Mutating a nanobody against a Portunus trituberculatus HTH domain

The target is an HTH psq-type domain-containing protein from Portunus trituberculatus.

Target sequence: MAPKRPTPSTPSAAKKRKVLSLAQKMEVIESVEGGVGWTEAAKKFGLHEASVRTIYKARDKIRQSVH

Starting nanobody, numbered sequentially along the chain: QVQLVESGGGLVQAGDSLRLSCAASGRTSSFYADGWFRQALGKEREFVAVITSRIGFTYYTDSVKGRFTISRDNAKNTVYLQMNSLKPEDTAVYYCARKEERGPFNKNDLDEWDYWGQGTQVTVSS

Modelled complex:
């Protein structure tokens, strides 16, 4: 009988990033285009402001993917 | 070249409901935001609610959340503000506004809004 041995495929690392669905990214885009503003949108969605700006910069690709 | 015309204001009692309409005429763009603002006597015009044309994202000022609902009828090019559980502090002239240019903006910056209606009075007596 062999003991169970966990073999991680990657080193242990803290997960620091948030993974948003395309629908959630669309909400971020629409919030700033609705006048919510960068800082308030970041607060509303639990994101860093830089992440909000990055999502907005990618808006055309995001809109195409939701199609 | 967009004209906005509000209607539906009036005098009501506290607890009553009203629905405001804002009929837009002119060209239809692929994206715009429509908003409602209000101005009580002696106060600055303040943001109430916004709806975007694409996915219909909505956002409300805190004092009206759960009582007011913004909606749109695209076939009629009309935006609505359903106002329930009205309070005397909701007394104001209500304006609709439209921002047509795509891009981030600050909803509280009145100069960013491209078009404004004439306003409709809502008076809520206690």

All structures and binding changes here are computed predictions, not measurements.

The first design combines F57Y in the nanobody's CDR2 with P104F in CDR3, and predicted binding shows a large loss relative to the starting baseline. F57 lies against the target's E30, S31, V36 and K44, and P104 against its V32, W38 and Y56. Both side chains grow, but the variant has no reliable pose and neither mutation can be singled out.

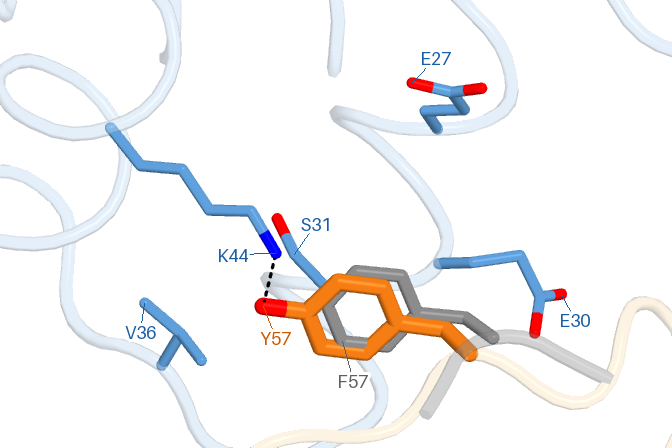
F57Y near target E30, S31, V36 and K44, with the old side chain gray, the new one orange and target residues blue. Only one of the repeated predictions is pictured each time, with dashes for its possible hydrogen bonds; only those that persist from model to model count as bonds in the text.

After F57Y and K107R, the binder is expected to lose much of its affinity. K107, in CDR3, forms a salt bridge with target E40 and a backbone hydrogen bond with target G35. Arginine keeps the charge, yet the complex becomes uncertain, and the hydroxyl added at 57 could equally be responsible.

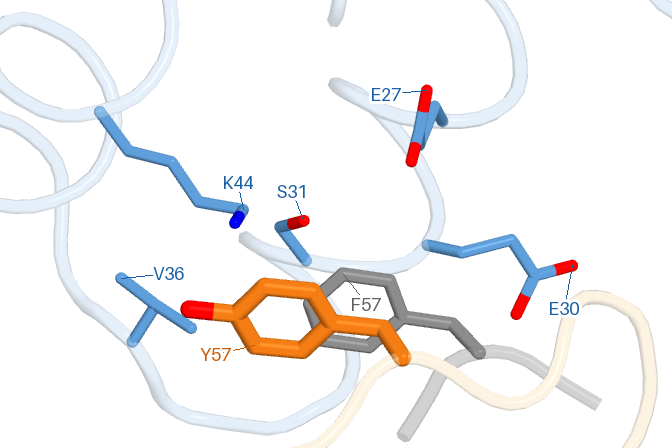
F57Y beside target E27, E30, S31, V36 and K44.

Modelling places Y59K with K107H far below the baseline. Y59, in CDR2, rests on the target's V36, E40 and K44 and hydrogen-bonds to E40. No clear binding mode remains, perhaps because the pair removes both an aromatic face and a dependable positive charge from around E40.

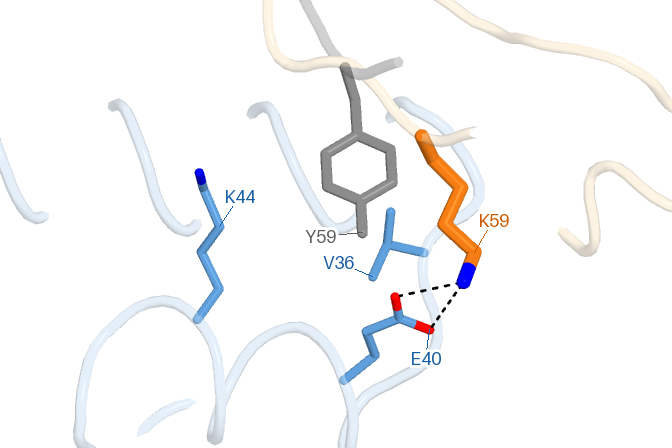
Y59K with target V36, E40 and K44.

P104Y is set against the baseline, and its predicted binding is superior. Tyrosine keeps proline's contacts with target V32 and W38, reaches G37, and trades packing against Y56 for a hydrogen bond involving the backbone. The binder's R102 also settles against target R63. The added reach may help in this setting, and P104Y becomes the baseline.

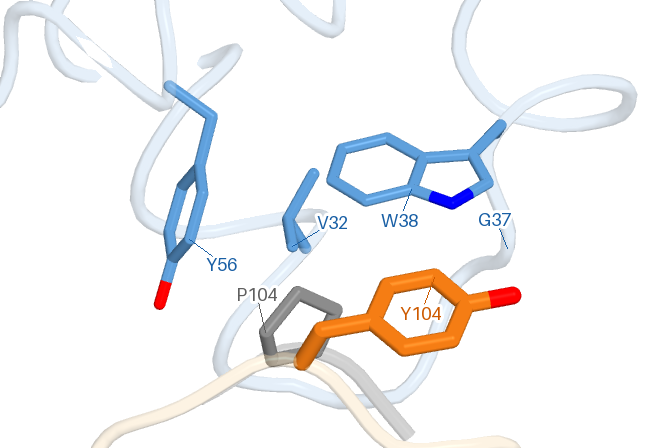
P104Y among target V32, G37, W38 and Y56.

If I55Q and R102H are made, the binder is predicted to bind far worse. I55, in CDR2, covers the target's M26, E27 and E30, while R102, in CDR3, lies along its E33 and R63. The pair gives up a hydrophobic side chain and a positive charge beside an acidic helix, and the model cannot settle on a pose.

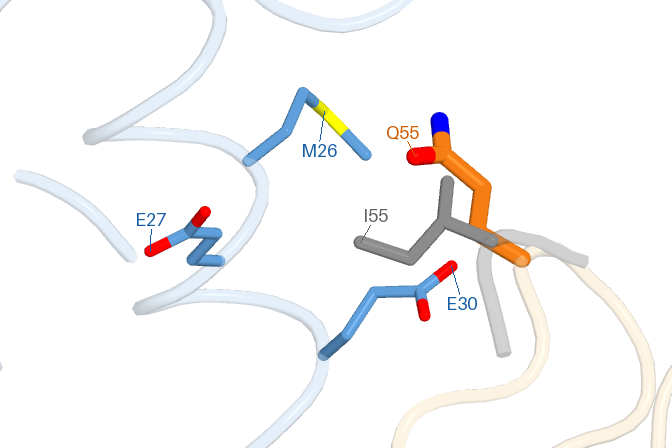
I55Q next to target M26, E27 and E30.

For F57D with F105I, the computed result is a large loss against the baseline. F105, in CDR3, spans target E33, G34 and G35, where glycines leave room for a flat ring. Both rings go, and aspartate would sit near target E30. Either change might explain why the binder has no trustworthy placement.

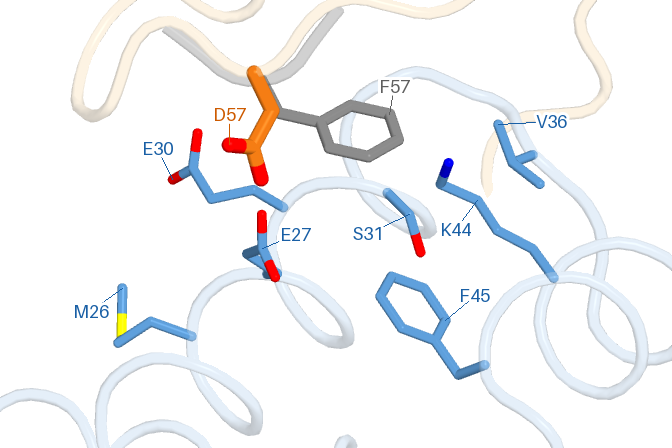
F57D laid onto the earlier pose, near target E30, S31, V36, K44 and F45.

After T52I, predicted affinity falls far below the baseline. The hydrogen bond from T52, in CDR2, to target E30 is one that an isoleucine side chain cannot make. The pose becomes unreliable, suggesting that this spot needs a small polar residue.

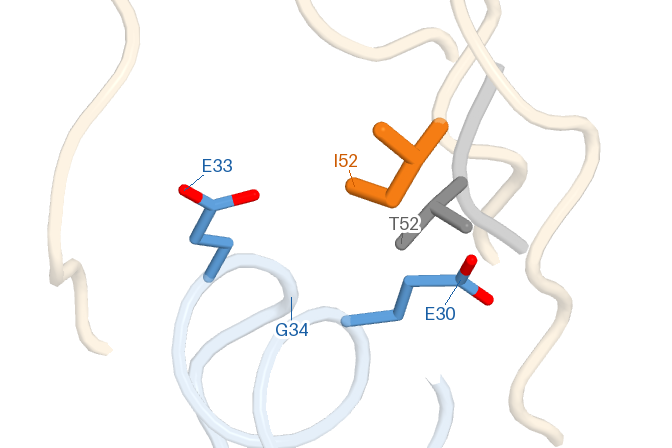
T52I beside target E30, E33 and G34.

The model puts F31Y, in CDR1, far below the baseline. Phenylalanine leans on target E33, whereas tyrosine holds no consistent contact with the target. That alone hardly explains so large a drop.

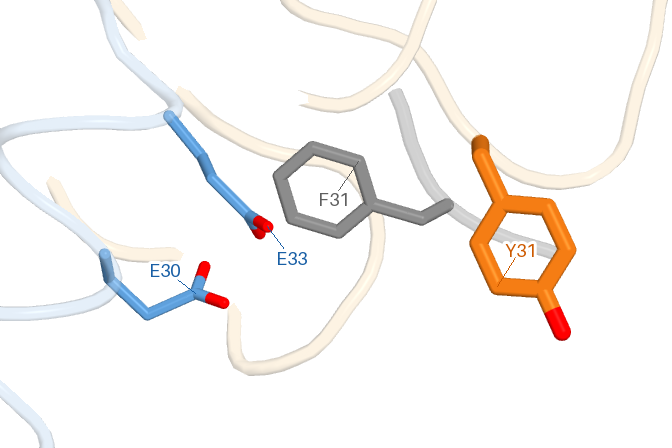
F31Y near target E30 and E33.

Compared with the baseline, I55E is predicted to be far inferior. It swaps the hydrophobic contact with target M26 for a negative charge beside target E27 and E30. Repulsion is a plausible reason that no convincing complex forms.

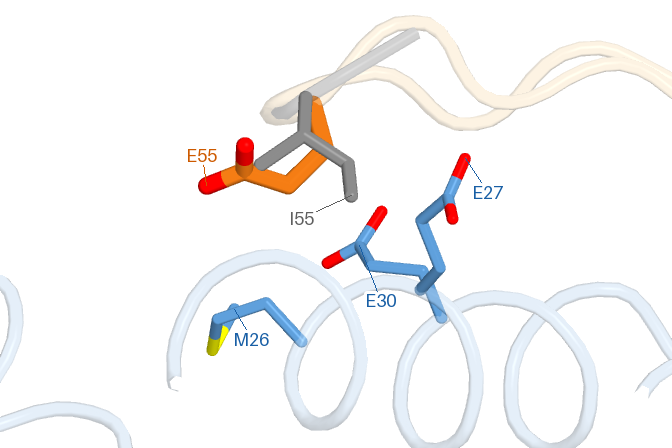
I55E laid onto the earlier pose, with target M26, E27 and E30.

If F31Y is combined with the reversion Y104P, the binder is expected to bind about as well as the baseline, which stays in place. Y31 again has no stable partner, and proline returns to target V32, W38 and Y56. F31Y is so costly alongside Y104 that the two positions appear to depend on each other, though the contacts do not show how.

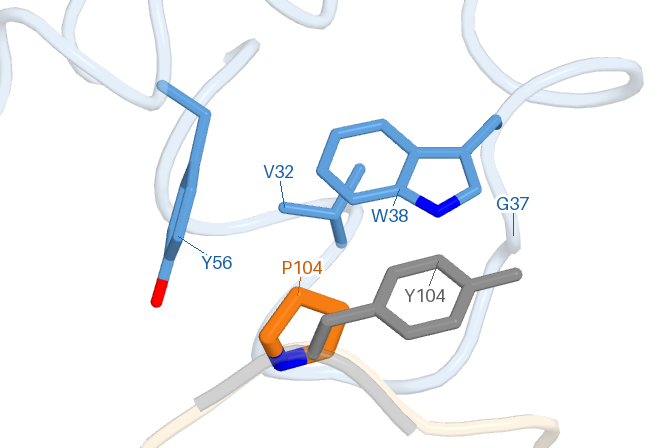
Y104P with target V32, G37, W38 and Y56.

Predicted binding for G56P, in CDR2, shows a large loss. The binder's G56 only grazes target E30, yet with proline the pose is in doubt. Proline restricts the backbone and probably distorts the loop that presents I55 and F57.

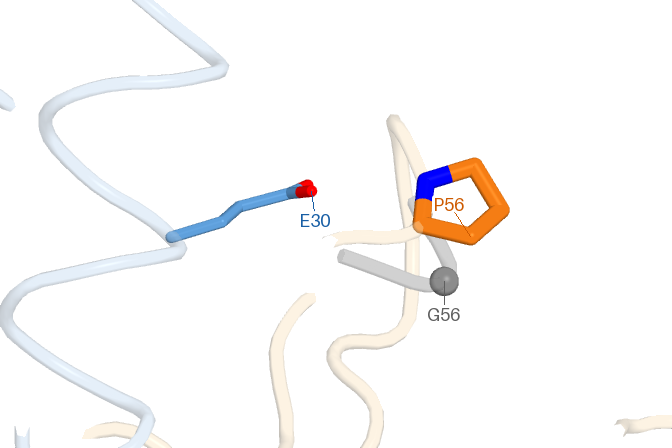
G56P near target E30.

After Y59D and N106R, the binder is expected to have far less affinity than the baseline. D59 loses tyrosine's packing and hydrogen bond and puts a like charge near target E40. R106, in CDR3, only brushes target G35 and G37, much as asparagine brushed G35. Elsewhere, F31 leaves target E33, I55 leaves E27, and F57 loses K44 while gaining G34. Repulsion at 59 is the likelier cause, but it is not tested alone.

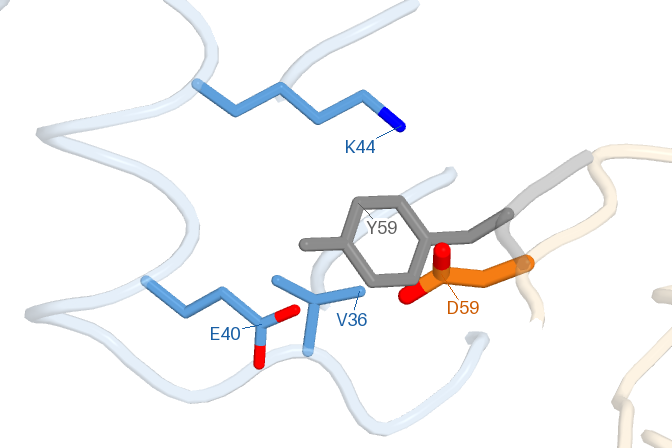
Y59D facing target V36, E40 and K44.

Modelling ranks F57Y with Y104W far below the baseline, and the binder's position is uncertain. Tryptophan may crowd the site by target V32 and W38. F57Y has now fared badly with three different partners, which casts suspicion on its hydroxyl without isolating it.

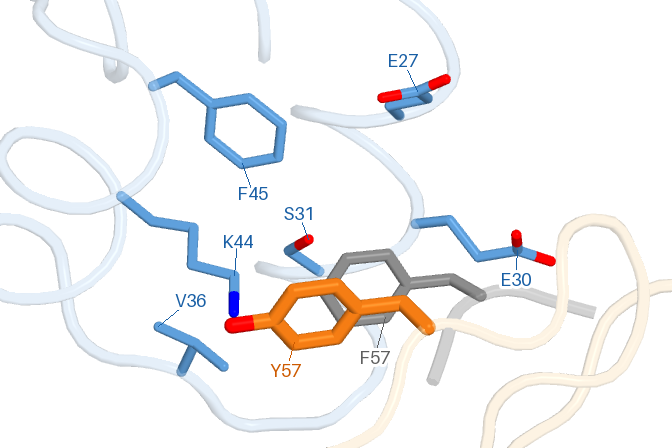
F57Y among target E27, E30, S31, V36, K44 and F45.

Set against the baseline, R54S with Y104P is predicted to be far superior. In the baseline, CDR2's R54 hardly reaches target E30, whereas serine hydrogen-bonds to it. P104 regains its original contacts with target V32, W38 and Y56, and this design becomes the baseline.

It differs from the starting nanobody only by R54S and is also predicted to bind far better than that, so serine earns the credit in that comparison. The original R54 formed a salt bridge with target E30 but sat close to the positive R63. Serine probably eases that repulsion and leaves room for the binder's R102, which now forms salt bridges with target E30 and E33.

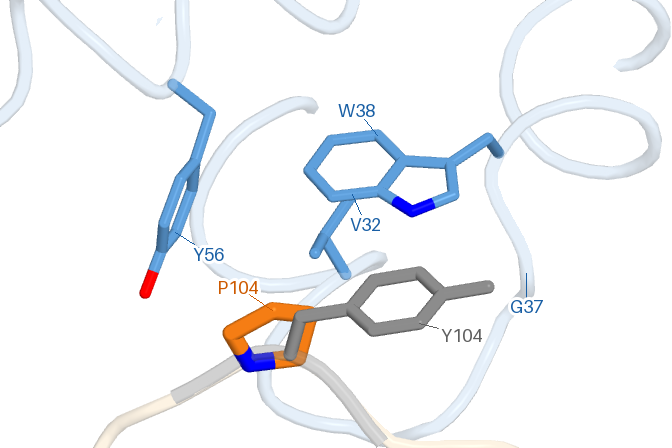
Y104P beside target V32, G37, W38 and Y56.

If T52N is made, the binder is predicted to bind far worse than the new baseline. Asparagine still hydrogen-bonds to target E30 but no longer packs against it. V50 also loses target G34, and I55 loses its backbone hydrogen bond to E30. Taken with T52I, this suggests that threonine's shape matters as well as its polarity.

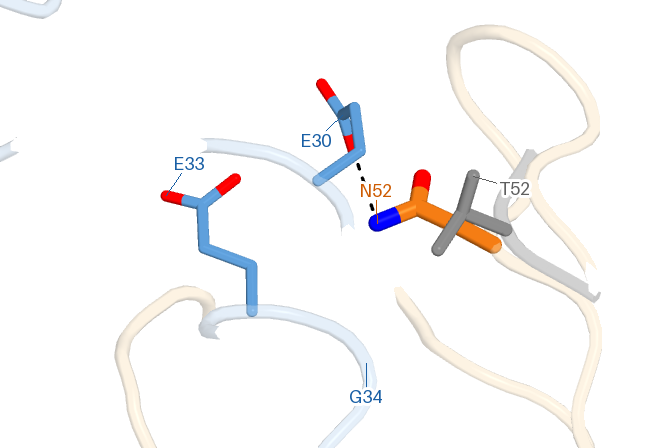
T52N with target E30, E33 and G34.

For I55W, the computed result is a loss in binding. Tryptophan keeps target M26, E27 and E30 and extends to A23, but the backbone hydrogen bond to E30 disappears, as does T52's packing there. The bulk may push the loop out of position.

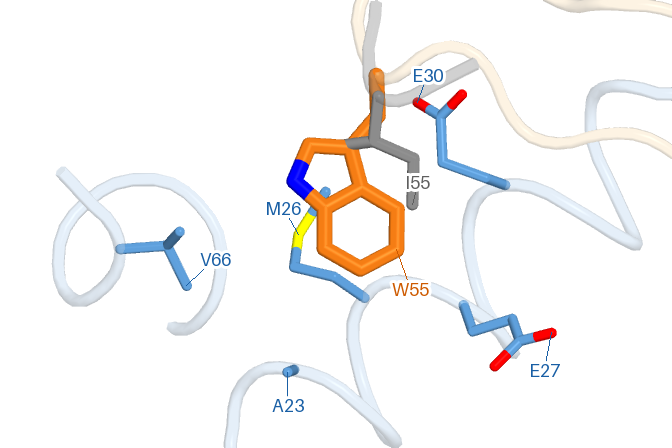
I55W near target A23, M26, E27, E30 and V66.

After I55V, predicted affinity is lower than the baseline's. The shorter valine touches only target E30, losing M26, E27 and the backbone hydrogen bond. It seems too small to fill the space that isoleucine occupies.

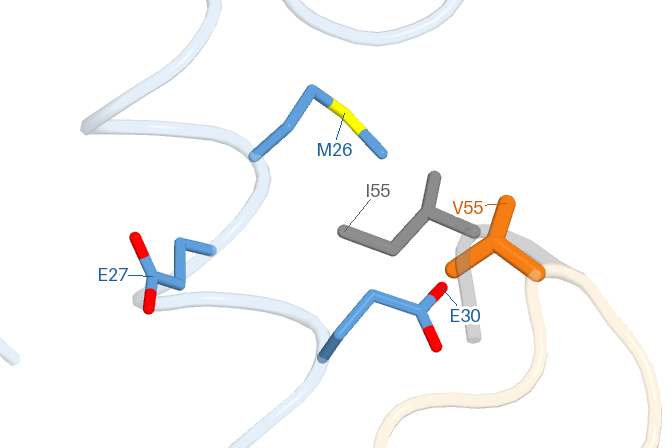
I55V beside target M26, E27 and E30.

The best design overall is the starting nanobody with R54S alone, and its interface is predicted with confidence.

Final sequence: QVQLVESGGGLVQAGDSLRLSCAASGRTSSFYADGWFRQALGKEREFVAVITSSIGFTYYTDSVKGRFTISRDNAKNTVYLQMNSLKPEDTAVYYCARKEERGPFNKNDLDEWDYWGQGTQVTVSS

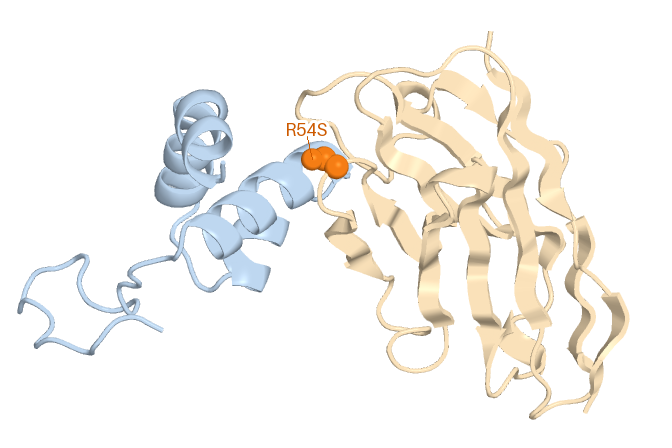
The final complex, with the target pale blue, the binder pale orange and the side chain changed by R54S as orange spheres.

The predictions favor a binder that surrounds target E30 with small hydrogen-bonding residues, threonine at 52 and serine at 54. Beside them, they favor isoleucine at 55 to cover target M26 and E27, and a flexible glycine at 56. The best design also lays F31, F57, Y59 and F105 across the end of that target helix and the stretch from G34 to K44, while R102 and K107 pair with target E30, E33 and E40. Apart from F31, the support for these residues comes from contacts and paired mutations, so it is less direct. At 104, proline fits against target V32, W38 and Y56 in the best design, and tyrosine's advantage is seen only with F31 and R54 present.

The predictions argue against acidic side chains facing the target's glutamates, arginine at 54 near target R63, and proline at 56. They also call for caution with conservative-looking mutations at 31, 52, 55 and 57, where a small change in shape often comes with a large predicted loss.